Target, a DUF3783 domain-containing protein from Oscillospiraceae: MTKVLLYNIEKGKAAKIKMLCHKLNIASQTVSKEEFGLKLKSLLGLDDDKTVKADSDFDEEMLYLADFYGAMLNIFLNQLKRQKTPVALKAVKTDTNIEFTSYELYREISAEREVLNNK

Starting binder, a nanobody (VHH): DVQLVESGGGLVQPGGSLRLSCAASGFTFFATAMGWFRQAPGKEREFIGAINIFGRSTYYAVSEKGRFTISRDNSKNTLYLQMNSLRPEDTAVYYCAADEGHYGSLFLAEEVDYWGQGTLVTVSS

The site comprised a helical face of the target running from Glu108 to Leu116, the nearby Lys119, a strand from Leu89 to Val92 with the residues flanking it, and a second helical patch around Leu73 and Asn74. In the starting design, the binder's CDR1 lay against target Val115 and Lys119, while CDR2 covered the helical face and reached target Thr94 and Thr96. CDR3 extended from that face across the strand to the second patch. Residues were numbered sequentially along each chain, without an antibody numbering scheme. All structures and binding outcomes were computed, and none was tested by experiment. Each round was made on the running best and compared with it.

In round 1, the binder received Gly104→Ser in CDR3. The glycine backbone had formed hydrogen bonds with the backbone of target Val92 and with target Glu112. Predicted binding was reduced, and the starting design was retained. The variant could not be placed reliably on the target, so its contacts were unknown. One possibility was that even a small side chain fitted poorly where the loop passed between strand and helix.

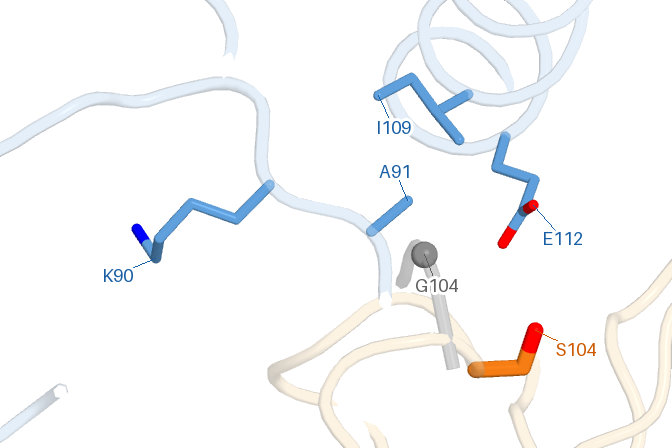
Gly104→Ser laid onto the earlier pose, with the old residue in gray, the new side chain in orange and target Lys90, Ala91, Ile109 and Glu112 in blue. Throughout, dashed lines are the polar contacts of just the one model drawn; the text counts only contacts that most of the models share.

Round 2 combined Ser57→Gln and Thr58→Gln in CDR2. Ser57 had hydrogen-bonded to target Thr94 and rested against Thr96, whereas Thr58 had only grazed target Thr94, Asp95 and Thr96. The double mutant was predicted to bind more tightly and became the running best. Gln57 lay against target Thr96 and Asn97 and hydrogen-bonded to Asn97 and Glu108, while Gln58 remained peripheral. The longer reach of the amide at position 57 offered a plausible explanation, although neither mutation was tested alone.

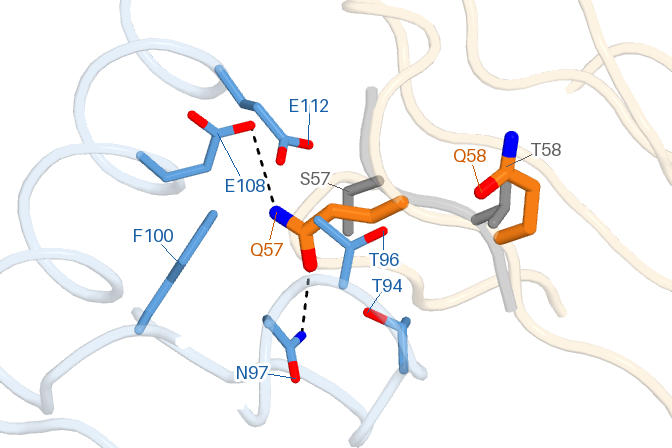
Ser57→Gln and Thr58→Gln, with target Thr94, Thr96, Asn97 and Glu108.

Round 3 introduced His102→Trp at a CDR3 position that had made only glancing contact with target Leu116. The mutation was expected to reduce affinity and was dropped. The tryptophan merely brushed target Lys90 and Leu116. Binder Val62 gained contact with target Tyr69, but the backbone bond between binder Gly104 and target Val92 was lost, suggesting that the bulky ring had displaced the loop.

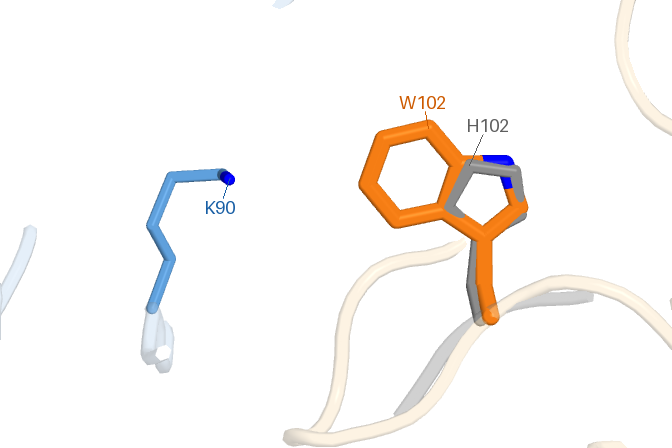
His102→Trp beside target Lys90.

The mutation in round 4, Ala109→Glu, replaced a CDR3 residue that had no persistent contact with the target. Predicted binding was improved, and the glutamate was carried forward. It made no lasting contact either, so the contacts did not explain the gain.

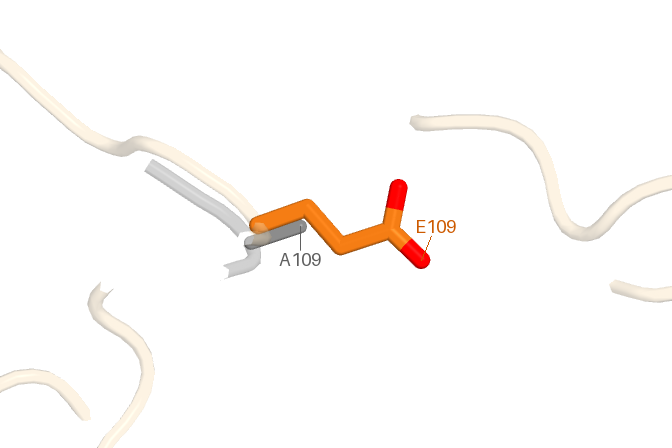
Ala109→Glu, with no target residue near enough to be drawn.

In round 5, Gly101→Lys added a long, charged side chain where CDR3 had lightly touched target Leu116. This variant was predicted to bind more tightly and took over as the running best. The lysine kept the same marginal contact and formed no salt bridge with the target, leaving the cause of the improvement unresolved.

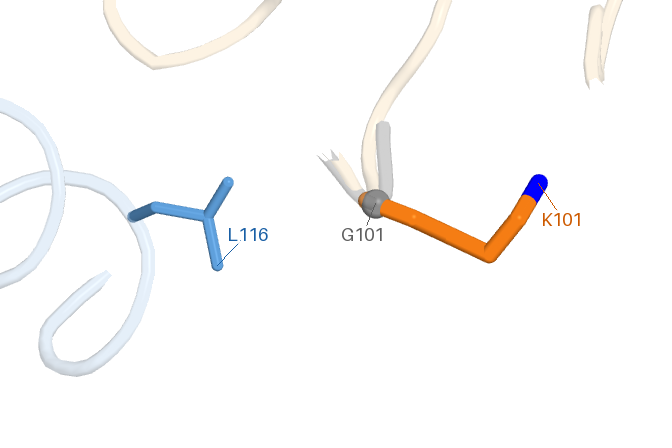
Gly101→Lys next to target Leu116.

Round 6 tested Arg56→Asn in CDR2. The arginine had formed a salt bridge with target Glu108 and, through its backbone, a hydrogen bond to target Thr96. Predicted binding was greatly reduced, and the arginine was kept. Asparagine preserved the backbone bond but, being short and neutral, could not supply the salt bridge. Binder Gln57 also lost its bond to target Glu108, and binder Gly104 and Leu106 lost their interactions with target Val92. New CDR3 contacts with target Leu77 and Leu116 did not compensate. The charge pair probably helped to seat both loops.

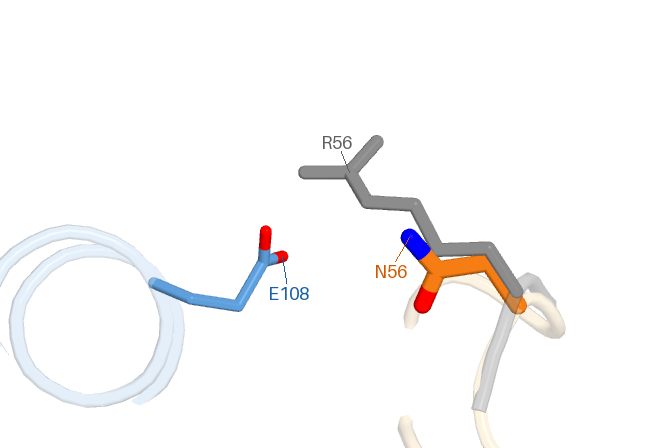
Arg56→Asn, with target Glu108.

Phe54→Val in CDR2 and Tyr103→Trp in CDR3 were made together in round 7. Phe54 had lain across target Glu108, Ala111, Glu112 and Val115. Tyr103 had nestled against target Leu89, Glu112 and Arg113 and hydrogen-bonded to the backbone of Ala88. The variant was predicted to bind far more weakly, and both mutations were discarded. No dependable model of the complex emerged. Valine may have covered too little of the helix, and tryptophan, which is larger than tyrosine and lacks its hydroxyl, may have fitted poorly, but the two effects could not be separated.

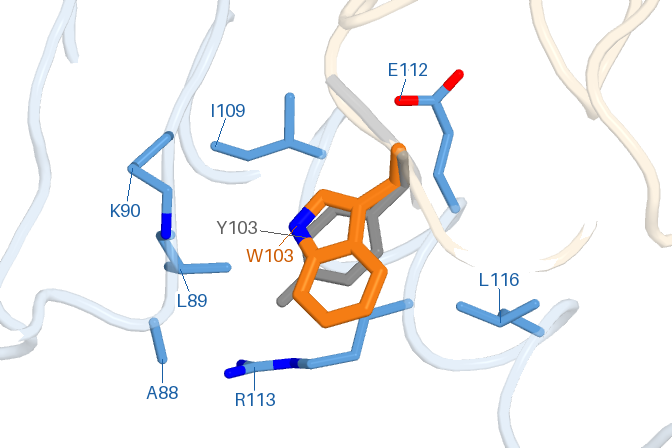
Tyr103→Trp among target Ala88, Leu89, Ile109, Glu112 and Arg113.

Round 8 made Phe30→Ser in CDR1, where the ring had rested on target Val115. Predicted binding was essentially unchanged, and the running best kept its phenylalanine. Serine made only faint contact with that valine. The ring thus appeared dispensable, perhaps because binder Ile53 and Phe54 also covered the same residue.

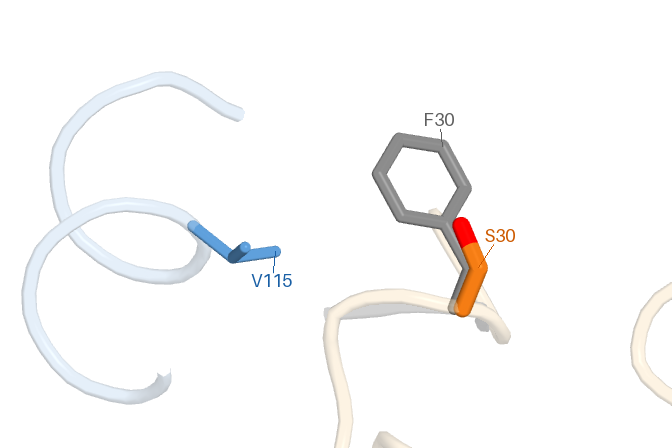
Phe30→Ser beside target Val115.

In round 9, Gln58→Leu altered a CDR2 residue that had skimmed target Thr94 and Thr96. The expected affinity stayed about the same, and the mutation was not adopted. Leu58 formed backbone hydrogen bonds with target Asp95 and Thr96, and binder Gln57 gained one to the backbone of target Asn97, while binder Thr28 lost contact with target Lys119. None of the new bonds involved the leucine side chain, consistent with a position where side-chain identity mattered little.

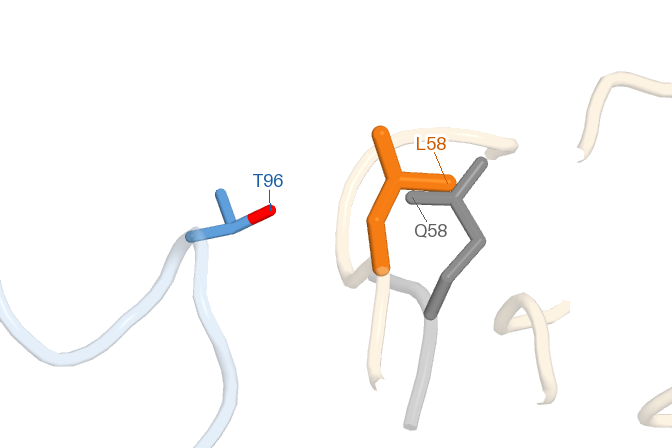
Gln58→Leu, with target Thr96.

Round 10 examined Leu108→Asp in CDR3, whose leucine had made a hydrophobic contact with target Leu73. A large reduction in predicted binding followed, so the leucine stayed. The aspartate lost that contact and only grazed target Asn74 and Leu77. A short carboxylate, which is costly to remove from water, was probably a poor match for this leucine-rich patch.

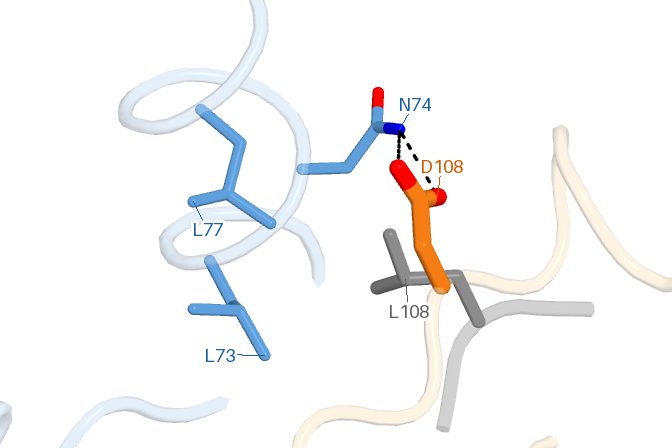
Leu108→Asp facing target Leu73, Asn74 and Leu77.

Tyr59→Trp followed in round 11. This CDR2 tyrosine had hydrogen-bonded to the backbone of target Phe68 and leaned on target Val92. The variant was predicted to bind about as tightly as the running best and did not replace it. Tryptophan settled against target Thr94 instead, and binder Ser105 picked up contact with target Val92. Binder Asn52 no longer lay against target Glu112, and binder Gln57 lost its bond to target Glu108. These gains and losses may have roughly cancelled.

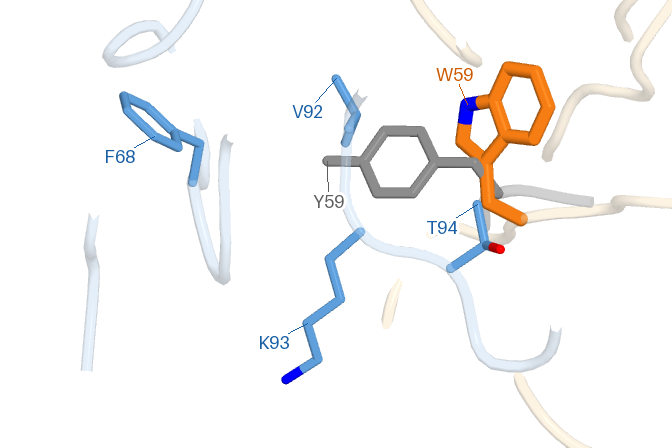
Tyr59→Trp, with target Phe68, Val92, Lys93 and Thr94.

Round 12 introduced Gly104→Glu at the CDR3 glycine whose backbone had linked target Val92 and Glu112. The mutation was expected to reduce affinity sharply and was rejected. The new residue pressed against target Ala91 and kept the backbone bond to Glu112, but not the one to Val92. Elsewhere, binder Asn52 gained a hydrogen bond to target Glu112, and binder Glu111 a salt bridge with target Lys81. Making room for a side chain appeared to cost more, through lost pairing with the strand, than these additions returned.

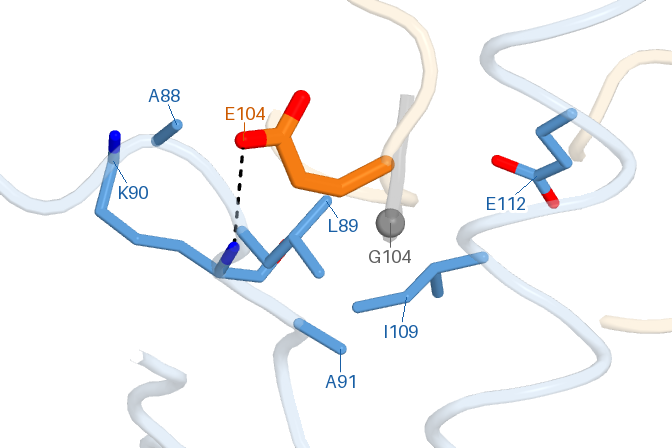
Gly104→Glu among target Leu89, Lys90, Ala91, Ile109 and Glu112.

In round 13, Gly104→Pro replaced the same glycine, again starting from its bonds to target Val92 and Glu112. Predicted binding was strongly reduced, leaving the running best as it was. Proline contacted target Ile109 but made neither bond. Binder Tyr103 lost its bond to target Ala88, and binder Leu106 shifted from target Leu73 to Leu77. Proline has no backbone amide hydrogen and restricts the chain's geometry, and both features probably kept the loop from seating.

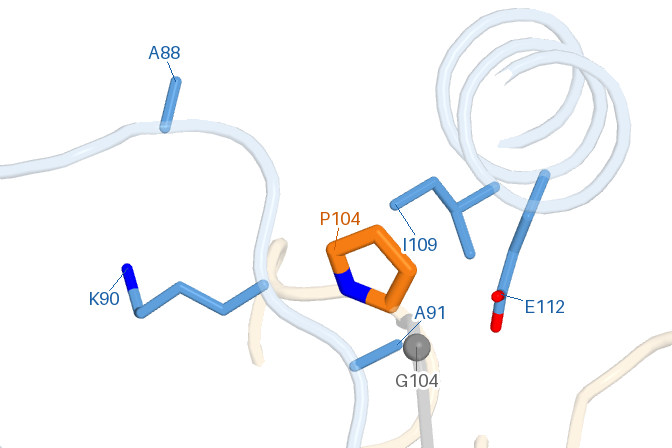
Gly104→Pro, with target Ala88, Lys90, Ala91, Ile109 and Glu112.

Round 14 tested Gln57→Lys in CDR2. In the running best, the glutamine had hydrogen-bonded to target Thr94, Asn97 and Glu108 while lying against Thr96 and Asn97. The lysine variant was predicted to bind much more weakly and was set aside. Its placement on the target was too uncertain for contacts to be assigned. An amide can both donate and accept hydrogen bonds, whereas the lysine side chain can only donate, which may have mattered more than any attraction to target Glu108.

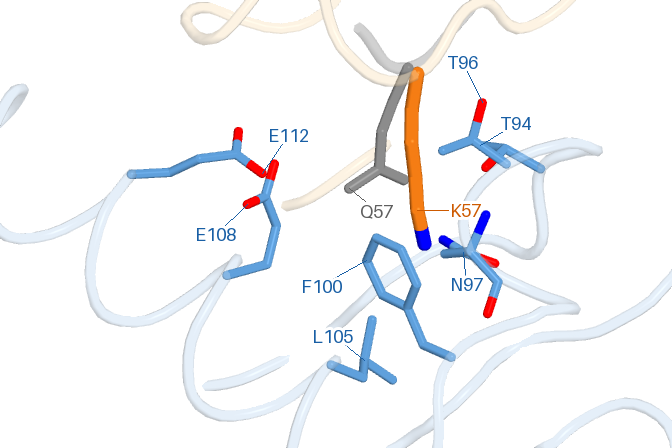
Gln57→Lys laid onto the earlier pose, with target Thr94, Thr96, Asn97, Phe100 and Glu108.

Round 15 paired Gln57→Ala with Gly104→Ser. The glutamine had engaged target Thr94, Thr96, Asn97 and Glu108, and the glycine had bonded to target Val92 and Glu112. Together the mutations were expected to reduce affinity greatly, and neither was kept. Ala57 retained only a slight touch on target Thr96. Ser104 bonded to target Glu112 through both backbone and side chain, but the backbone pairing with target Val92 passed to binder Ser105. Binder Tyr103 gained contact with target Ile109, while binder Thr28, Phe30 and Phe54 lost contact with target Lys119, Val115 and Glu108, respectively. Loss of the amide's bonds and slippage of CDR3 could both have contributed.

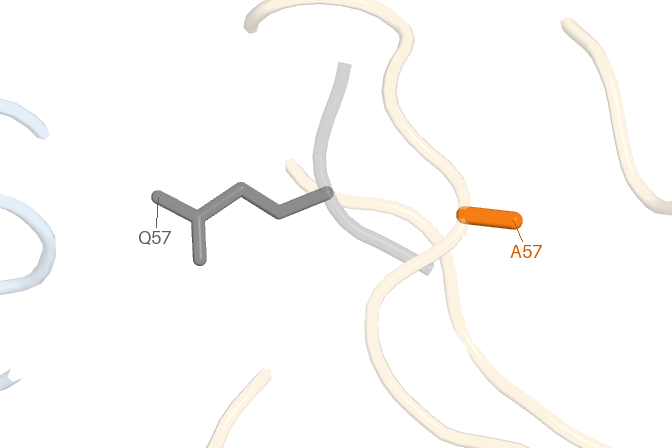
Gln57→Ala, with the earlier binder laid onto the new pose and no target residue close enough to be drawn.

In round 16, Ser105→Leu changed a CDR3 residue that had lightly contacted target Val92 and Thr94. The mutation was expected to enhance affinity, and the variant became the running best. Leucine touched the same residues just as lightly. Binder Gln57 gained packing against target Thr94, whereas binder Leu106 lost contact with target Leu73 and Val92. A small rearrangement of the interface may have helped, but the contacts gave no clear reason.

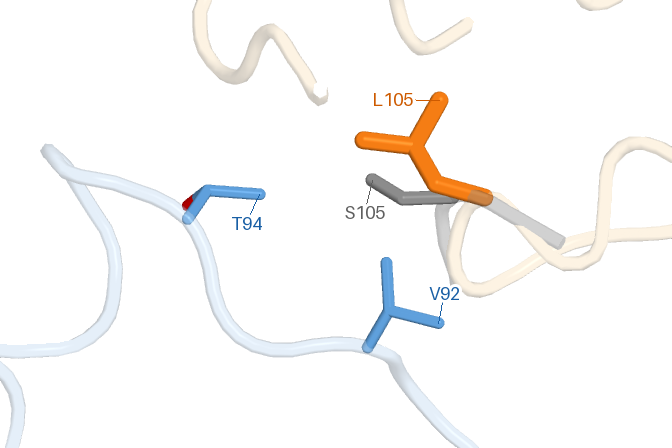
Ser105→Leu beside target Val92 and Thr94.

The best design overall was that of round 16, which carried Ser57→Gln, Thr58→Gln, Gly101→Lys, Ser105→Leu and Ala109→Glu. It was predicted to bind far more tightly than the starting design, and its interface was modelled with confidence.

Final binder: DVQLVESGGGLVQPGGSLRLSCAASGFTFFATAMGWFRQAPGKEREFIGAINIFGRQQYYAVSEKGRFTISRDNSKNTLYLQMNSLRPEDTAVYYCAADEKHYGLLFLEEEVDYWGQGTLVTVSS

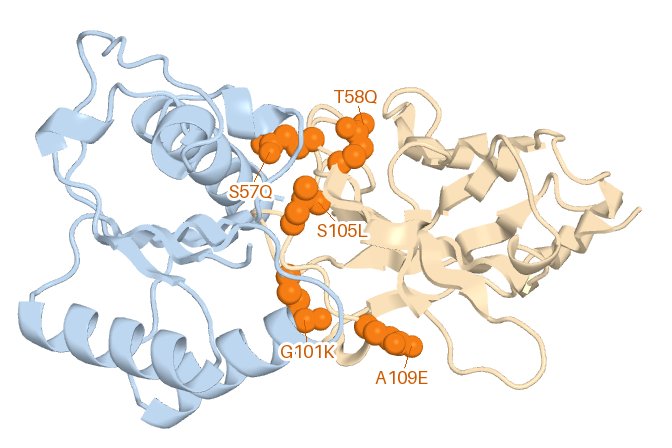
The final complex, with the target in pale blue, the binder in pale orange and the side chains that differ from the start as orange spheres.

Taken together, the predictions favored a binder that held the target's helical face with CDR2 and paired with its strand through the CDR3 backbone. In CDR2, this meant arginine at position 56 for the salt bridge to target Glu108, and a long, neutral amide at 57 to reach target Thr94 and Asn97. In CDR3, it meant glycine at 104, bonded to target Val92 and Glu112, and a hydrophobic residue at 108 against target Leu73. The binder's aromatic Phe54 and Tyr103 were also favored, although they were tested only as a pair. Binder Lys101, Leu105 and Glu109 each improved predicted binding with little or no direct contact, and positions 30, 58 and 59 tolerated the substitutions tried. The predictions argued against replacing Gly104, even with a small residue, and against removing the charge at 56, placing lysine at 57, putting tryptophan at 102 or presenting an acid at 108 to the target's leucine patch.